Client: My target is an AraC-type arabinose-binding/dimerisation domain-containing protein from Neisseriaceae, possibly just one domain of it.

Target sequence: MKQYTLDPQALIGGVIAEDNDQQLVQLSLQRDNEIPVYETDAIVLLIVLNGSAQITTEKETIDTRGLQVVRLEPHEAHSIRALENHTNILVVKQLTHELVFSKKLRFGSCCL

Starting nanobody: DVQLVESGGGLVQAGGSLRLSCAASGFTSRFSTYYWGRQAPGKGREWVSGIMVAVGIAAYASSVKGRFTISRDNAKNTLYLQMNNLKPEDTALYYCARYDVQGSGLVYWGQGTQVTVSS

This is the structural model for those sequences.
């Protein structure tokens, strides 16, 4: 069992923890701070802890507040704008394990 | 010990561009967040931009959105700030800082590099 403590006074935030399966990231934003368009090949959960934020995808824009969760699918590009000071969001990035098809990555059929 | 050394400042005309660098030395962590801040004469410090090392997520103050771009070269342990369409209001001492979430807080500062934008 591991416990993590978030810092609500952090500037921008930081990576809290990561392993092979997940990344935990804190966003700690002031009003009108923006995270430009970002995408990843993982499922992303945006857990709004407090404050409020605008989440924009190619299809829609929503406003969020504390105690709300937004799920983003793999490759769903999104941006974030904080709507008030001291907006804290816990980002859970669920990493996928891939089988690496390494036919080409090894040089030829040689010896790897 | 962590040391941060800024460079790339100078005098530029309004509408011009500069690229700032911050070379970091000492122990580095995937959990670090790096910042650019600035301080104009007679004013308080202003947060400009930050980037999280492990994930490359960046954030910007609204005053610089669309004009400034933060980036990092993890292999060189070097932080960059590309500043385009500079305005006289951007005139300030620019400094980088490092934050380690796991308990140290905002501990490490550079000396800064001066940016002066003439009208």
């Amino acid at each position: 069992m591991k416990q993590y403590t978030l810092d609500p006074q952090a500037l921008i935030g930081g990576v809290i923890a990561e392993d092979n399966d997940q990344q935990l990231v804190q966003l700690s934003l002031q009003r009108d701070n923006e995270i430009p368009v970002y995408e990843t090949d993982a499922i992303v959960l945006l857990i709004v802890l407090n404050g409020s934020a605008q989440i924009t995808t190619e299809k829609e824009t929503i406003d969020t507040r504390g105690l709300q969760v937004v799920r983003l699918e793999p490759h769903e590009a999104h941006s974030i704008r904080a709507l008030e000071n001291h907006t804290n969001i816990l980002v859970v990035k669920q990493l996928t394990h891939e089988l690496v098809f390494s036919k080409k990555l090894r040089f030829g059929s040689c010896c790897l | 010990d962590v040391q941060l050394v800024e460079s790339g400042g100078g005098l530029v005309q309004a509408g011009g561009s500069l690229r700032l660098s911050c070379a970091a030395s000492g122990f580095t962590s995937r959990f670090s967040t790096y910042y650019w801040g600035r301080q104009a004469p007679g004013k308080g410090r202003e947060w400009v931009s930050g980037i999280m090392v492990a994930v490359g997520i960046a954030a910007y103050a609204s005053s610089v959105k669309g004009r400034f771009t933060i980036s990092r070269d993890n292999a060189k342990n070097t932080l960059y700030l590309q500043m385009n369409n500079l305005k006289p209001e951007d005139t300030a001492l620019y400094y980088c800082a490092r934050y380690d979430v796991q308990g140290s807080g905002l501990v490490y500062w550079g000396q800064g590099t001066q940016v002066t934008v003439s009208s």

Where is the site?

Consultant: It spans several strands and a loop running from target Ala10 to Gly13. Numbering is sequential along each chain, not by an antibody scheme. The binder's CDR2 covers nonpolar target residues, including Ile12, Val15, Val25 and Ile35, with CDR1, CDR3 and the framework contributing around it. Structures and binding effects here are all predictions, so experiments might disagree.

Client: Would you expect I51V to help this binder engage the target?

Consultant: No, predicted engagement seems unaffected. Either side chain only grazes target Ile12, so the missing carbon probably matters little. The starting design remains the reference, meaning the best design so far, on which each candidate is built.

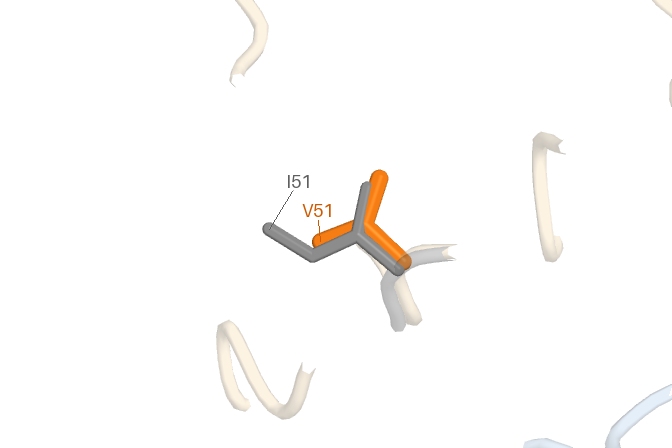
The I51V site, with no target residue near enough to draw; close-ups show old side chains in gray, new ones in orange and target residues in blue. Dashes in these pictures mark polar contacts in a single prediction; a bond that most other predictions lack is treated as absent in the text.

Client: Is I57N expected to keep, gain or lose binding?

Consultant: It is expected to lose binding. Binder Ile57 rests against target Ile35, while the asparagine candidate cannot be placed reliably. A polar amide plausibly makes a poor partner for that hydrophobic side chain.

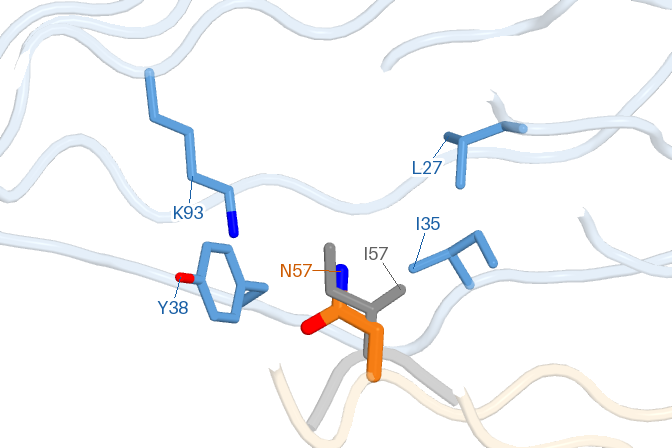
I57N beside target Leu27, Ile35, Tyr38 and Lys93.

Client: Does G56D lose or gain affinity relative to the reference?

Consultant: Neither, as modelled. Binder position 56 has no stable target contact as glycine or aspartate. Binder Thr33 loses its packing against target Ile12 at no evident cost, and the reference stays.

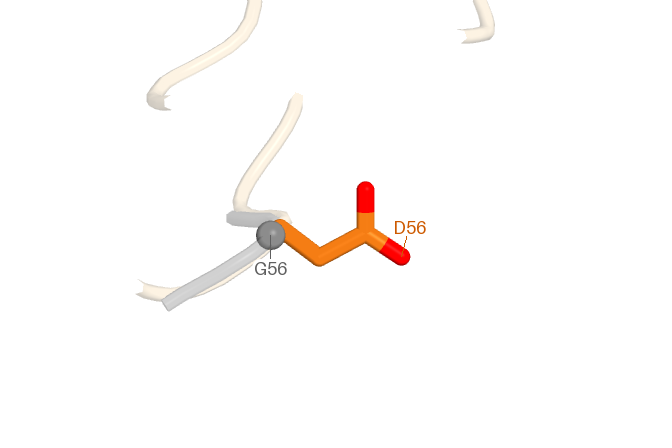
The G56D site, with no target residue close enough to show.

Client: Should A59K help engagement?

Consultant: No, it is predicted to hinder it. Binder Ala59 sits against target Ile12, and lysine leaves no dependable bound arrangement. A long, charged side chain may be hard to fit there.

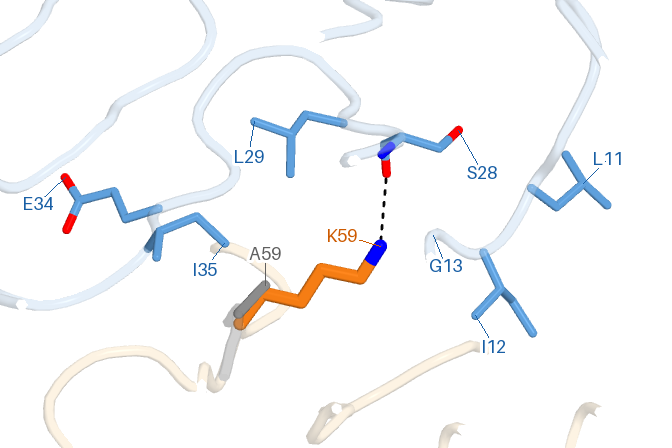
A59K with target residues including Ile12, Leu29, Glu34 and Ile35.

Client: Is T33R likely to keep, gain or lose binding?

Consultant: The prediction is a loss. Binder Thr33 touches target Ile12 and hydrogen-bonds to the Gly13 backbone. The arginine candidate's placement is uncertain, but I suspect it sacrifices that short-range bond and crowds the loop.

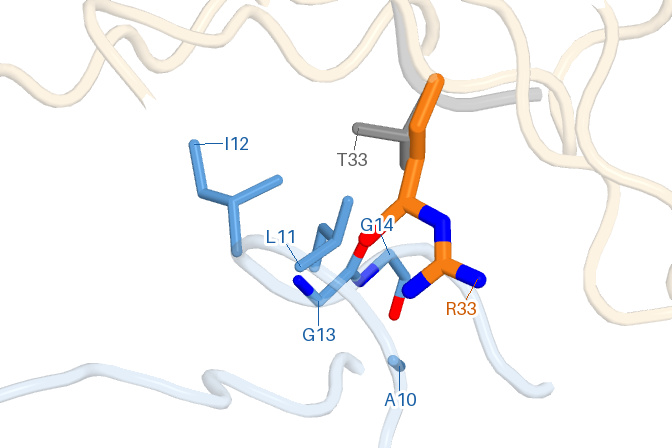
T33R beside the target stretch from Ala10 to Gly14.

Client: Does affinity rise or fall with F31N?

Consultant: Predicted affinity is about the same. Asparagine still meets target Val15, as phenylalanine does. Binder Gln102 gains packing with target Ile16, while binder Val55 and Ala59 lose theirs with target Val15 and Ile12, respectively. The ring appears dispensable here, but the substitution is not carried forward.

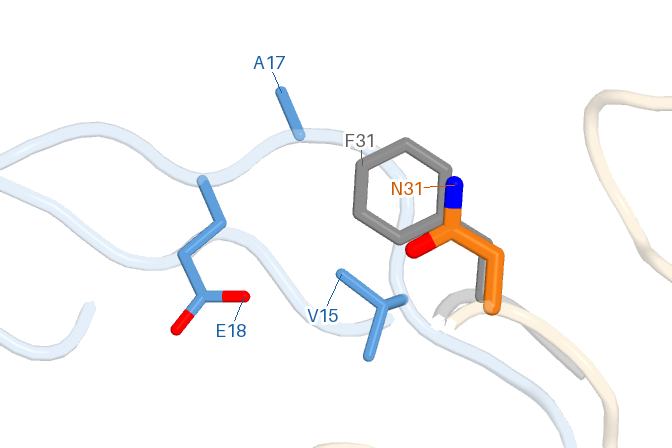
F31N with target Val15, Ala17 and Glu18.

Client: Would you expect G50S/I57V to help the binder engage?

Consultant: No, the pair is expected to hinder engagement. Binder Gly50 just brushes target Ile12, and binder Ile57 leans on target Ile35. The candidate has no convincing docked position. Added bulk at 50 or shorter reach at 57 could be responsible, and this pair cannot separate them.

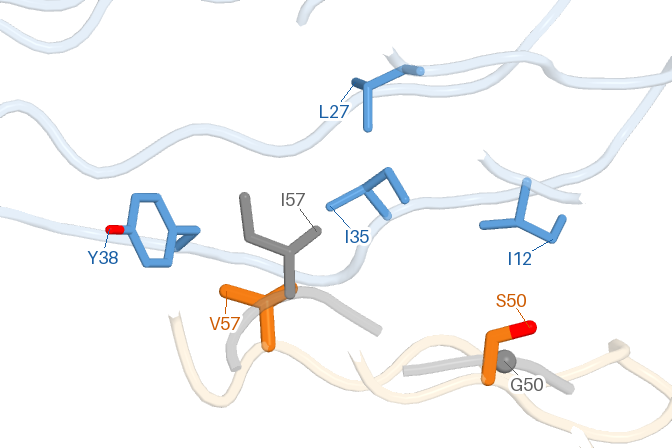
G50S/I57V with target Ile12, Leu27, Ile35 and Tyr38.

Client: Does G50T keep, gain or lose binding?

Consultant: It loses binding in the prediction, and its contacts cannot be assigned with confidence. Although glycine hardly reaches target Ile12, its lack of a side chain may leave room that the target loop needs.

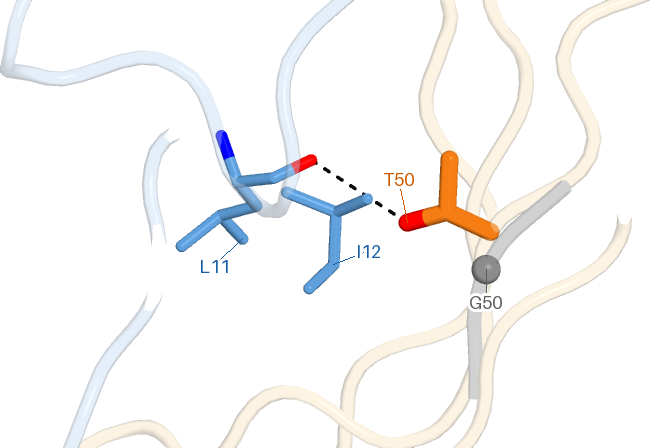
G50T next to target Leu11 and Ile12.

Client: Does A54L lose or gain affinity against the reference?

Consultant: It gains predicted affinity and becomes the reference. In CDR2, alanine touches only target Val15, whereas leucine also reaches Glu18. Binder Val55 picks up target Val25 and binder Val101 picks up target Ile16, though binder Thr33 lets go of target Ile12. The larger side chain probably covers more surface, including the nonpolar stem of the glutamate.

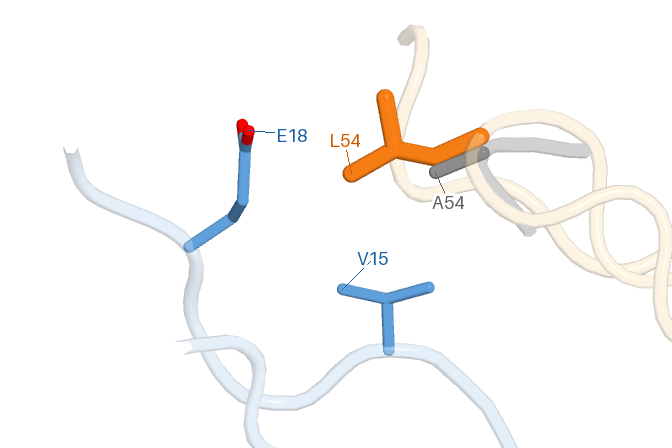
A54L with target Val15 and Glu18.

Client: Would L54R/Q102L help engagement?

Consultant: No, computed engagement weakens. Binder Arg54 keeps leucine's partners, target Val15 and Glu18, and adds a salt bridge to Glu18. In CDR3, Leu102 retains target Ile16 but cannot make glutamine's hydrogen bond to the target Thr5 backbone. Binder Thr33 regains target Ile12, while binder Phe31 and Val55 lose target Glu18 and Val25, respectively. Neither substitution can be blamed alone, but a new salt bridge evidently guarantees nothing.

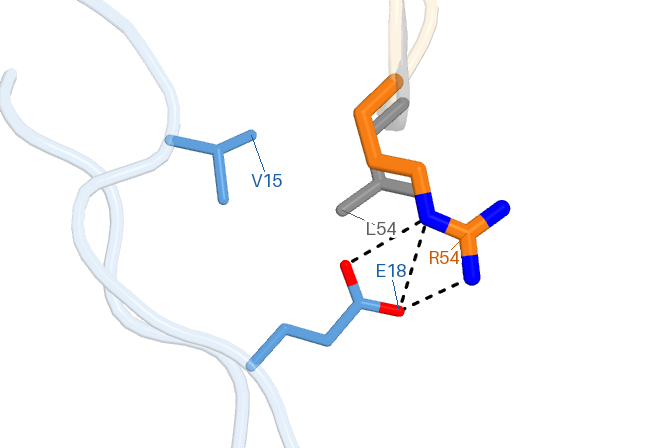
L54R with target Val15 and Glu18.

Client: Is V55Q expected to keep, gain or lose binding?

Consultant: It is expected to lose a great deal. Binder Val55 nestles against target Val15 and Val25, and glutamine yields no trustworthy complex. A longer, polar side chain probably suits that pair of valines badly.

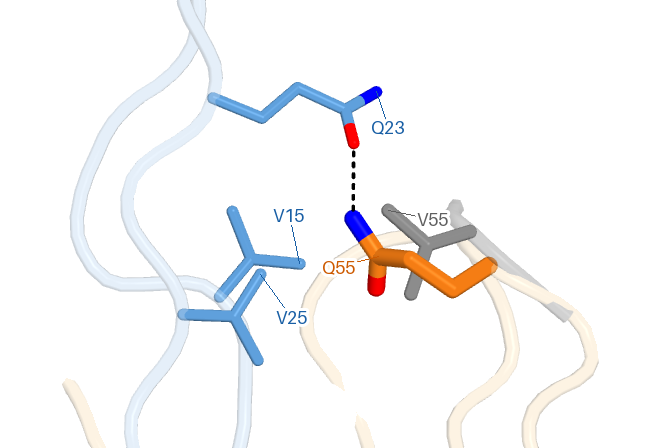
V55Q with target Val15, Gln23 and Val25.

Client: Which way does affinity move with T33I?

Consultant: Sharply down, by prediction. Binder Thr33 hydrogen-bonds to the target Gly13 backbone, and the isoleucine candidate has no well-defined placement. Isoleucine is branched like threonine but larger and lacks the hydroxyl. Together with T33R, this suggests a need for a small hydrogen-bonding residue.

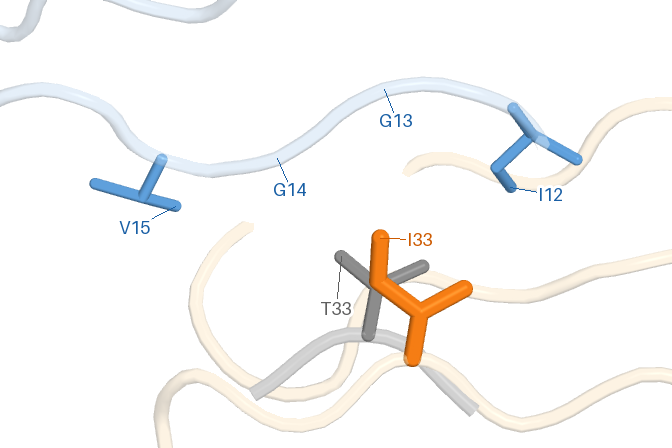
T33I beside target Ile12, Gly13, Gly14 and Val15.

Client: Would you expect M52I/A58T to help this binder engage?

Consultant: Yes, it is predicted to help, and both substitutions enter the reference. Binder Ile52 covers the same target residues as methionine: Ile12, Gly13, Gly14 and Val25. Binder Thr58 skims target Glu34, Ile35 and Pro36, as alanine does, and now Ile12 too. Binder Val55 gains a backbone hydrogen bond to target Tyr38. The branched residues may settle CDR2, though neither can be credited separately.

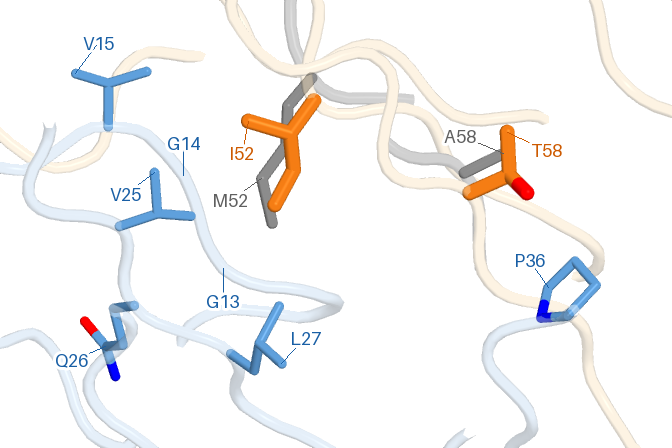
M52I/A58T with target residues including Gly13, Gly14, Val25 and Pro36.

Client: Should I52L keep, gain or lose binding?

Consultant: It loses modelled binding. Leucine holds target Ile12, Gly13 and Gly14 but no longer meets Val25. Since the two side chains are isomers, the difference probably lies in shape.

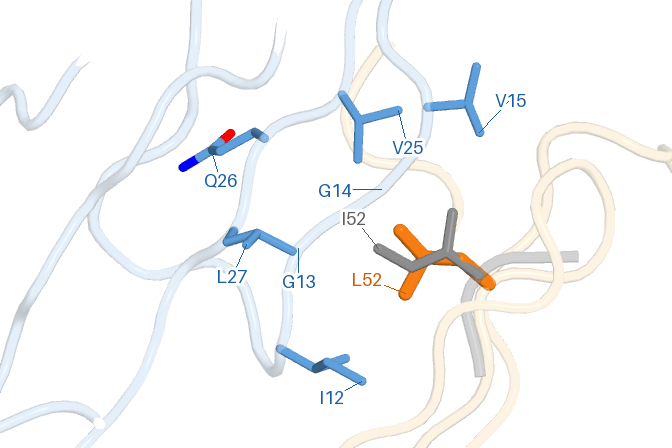
I52L with target residues including Ile12, Gly13, Gly14 and Val25.

Client: Does G50R/L54R lose or gain affinity relative to the reference?

Consultant: Predicted affinity falls steeply. In the reference, binder Gly50 lies at the edge of target Ile12, and binder Leu54 contacts target Val15, Glu18 and Gln23. No reliable arrangement emerges with the arginines. Crowding at 50 would agree with G50T, but losing the leucine may contribute.

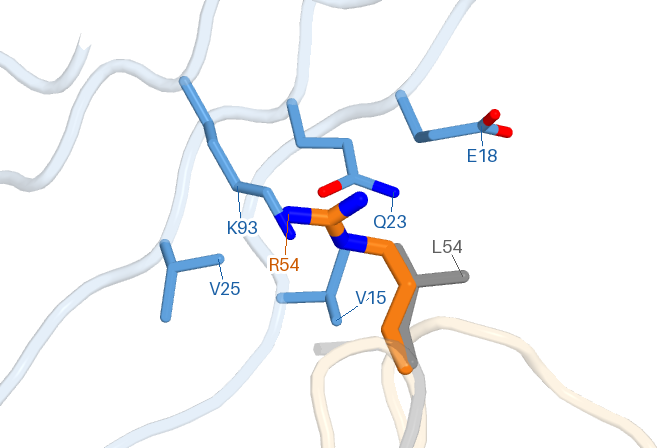
L54R, overlaid on the earlier design's pose, with target Val15, Glu18, Gln23, Val25 and Lys93.

Client: Would G50R/L54D help engagement?

Consultant: No, it is expected to hinder it severely, and whether the glycine's and leucine's contacts have any replacement is unclear. Aspartate might repel target Glu18. However, both charges at 54 fare badly alongside Arg50, which casts suspicion on that shared substitution without isolating it.

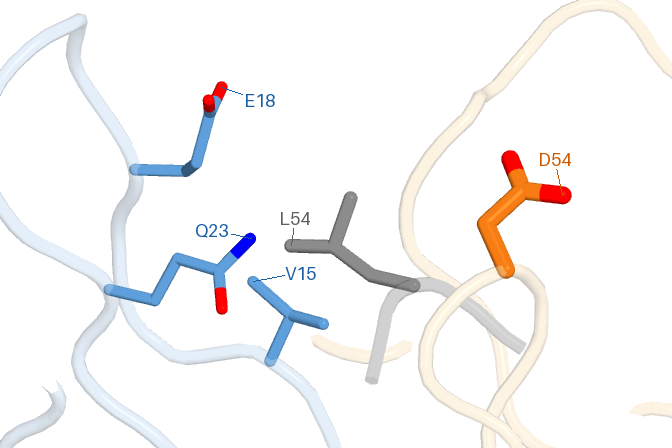
L54D, overlaid on the earlier design's pose, with target Val15, Glu18 and Gln23.

Client: Is A59H likely to keep, gain or lose binding?

Consultant: A large loss is predicted. Histidine keeps alanine's contact with target Ile12 and adds Ile35. Binder Tyr35 gains target Ile12, while framework Trp47 loses target Asn33. These contacts do not explain so large a drop, although A59K also hints that space is tight.

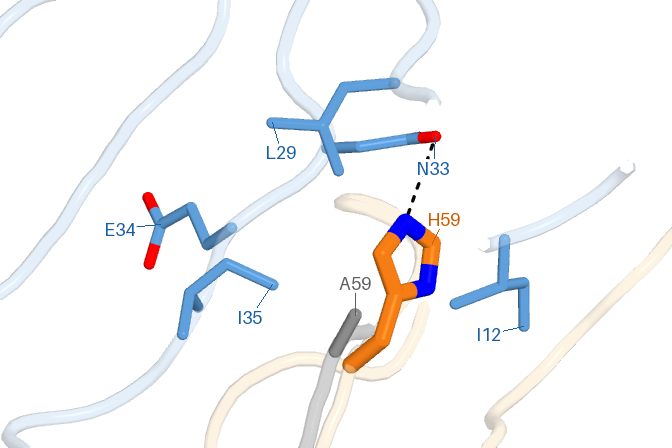
A59H with target Ile12, Leu29, Asn33, Glu34 and Ile35.

Client: Does F31Y lose or gain affinity?

Consultant: It gains computed affinity and becomes the reference. In CDR1, tyrosine preserves phenylalanine's packing against target Val15 and Glu18 and adds a hydrogen bond to Glu18. The hydroxyl is the only chemical difference, so that bond is the likely reason.

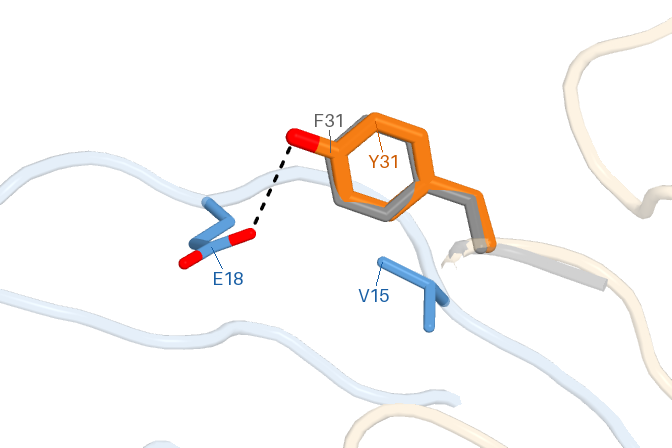
F31Y with target Val15 and Glu18.

Client: Would you expect Q102V to help engagement?

Consultant: No, modelled engagement is essentially unchanged, so glutamine stays. Valine gives up the hydrogen bond to the target Thr5 backbone, keeps Ile16 and adds Asp7 and Gly14. Binder Trp47 and Ser62 gain target Ile12 and Asp32, respectively, while binder Val101 loses target Gly13 and Ile16. The gains and losses may cancel.

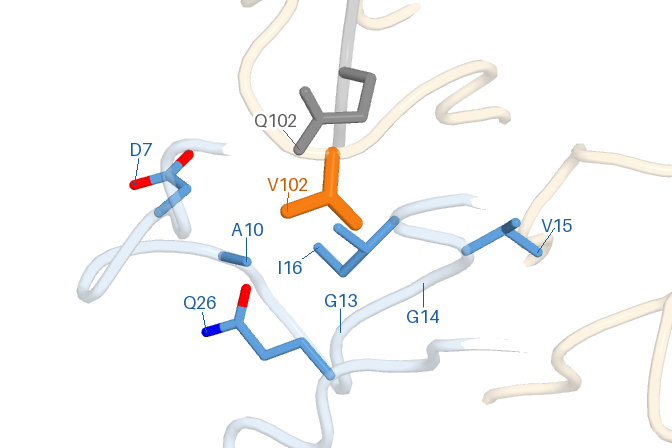
Q102V with target residues including Asp7, Gly14 and Ile16.

Client: Which design is best overall?

Consultant: The one carrying F31Y/M52I/A54L/A58T. Its predicted binding is far better than the starting design's, with moderate confidence in the modelled interface.

Final sequence: DVQLVESGGGLVQAGGSLRLSCAASGFTSRYSTYYWGRQAPGKGREWVSGIIVLVGITAYASSVKGRFTISRDNAKNTLYLQMNNLKPEDTALYYCARYDVQGSGLVYWGQGTQVTVSS

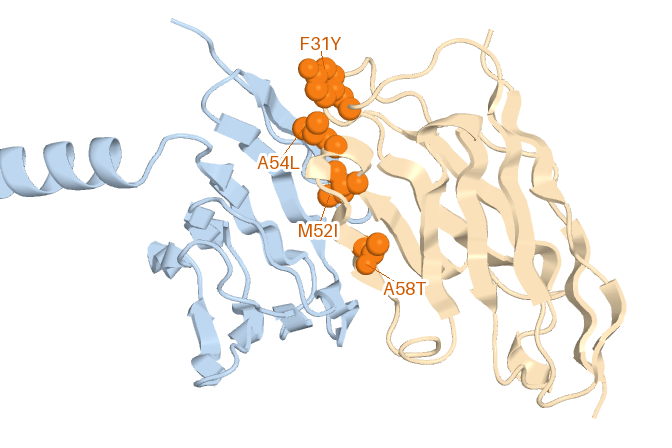
The final complex, with the target pale blue, the binder pale orange and the side chains that differ from the start as orange spheres.

Client: What does this target want from a binder?

Consultant: The predictions favor well-fitted hydrophobic side chains in CDR2. Binder Ile52 lies over target Ile12 to Gly14 and Val25, binder Leu54 and Val55 cover target Val15 and Val25, and binder Ile57 meets target Leu27, Ile35 and Tyr38. Binder Thr58 is supported only in combination with Ile52.

Around that patch, they favor precisely placed hydroxyls: binder Thr33 for the target Gly13 backbone, and binder Tyr31 for target Glu18. Binder Arg30 and Lys65 form salt bridges with target Glu18 and Glu34, binder Tyr99 bonds to target Asp7, and binder Tyr60 pairs backbones with target Glu34, though no candidate tests these four.

The predictions also favor keeping binder Gly50 and Ala59 small, and avoiding polar amides at 55 and 57, larger residues at 33 and leucine at 52. Binder positions 51, 56 and 102 tolerate the single substitutions tried. Overall, shape and chemical fit appear to matter more than simply adding contacts.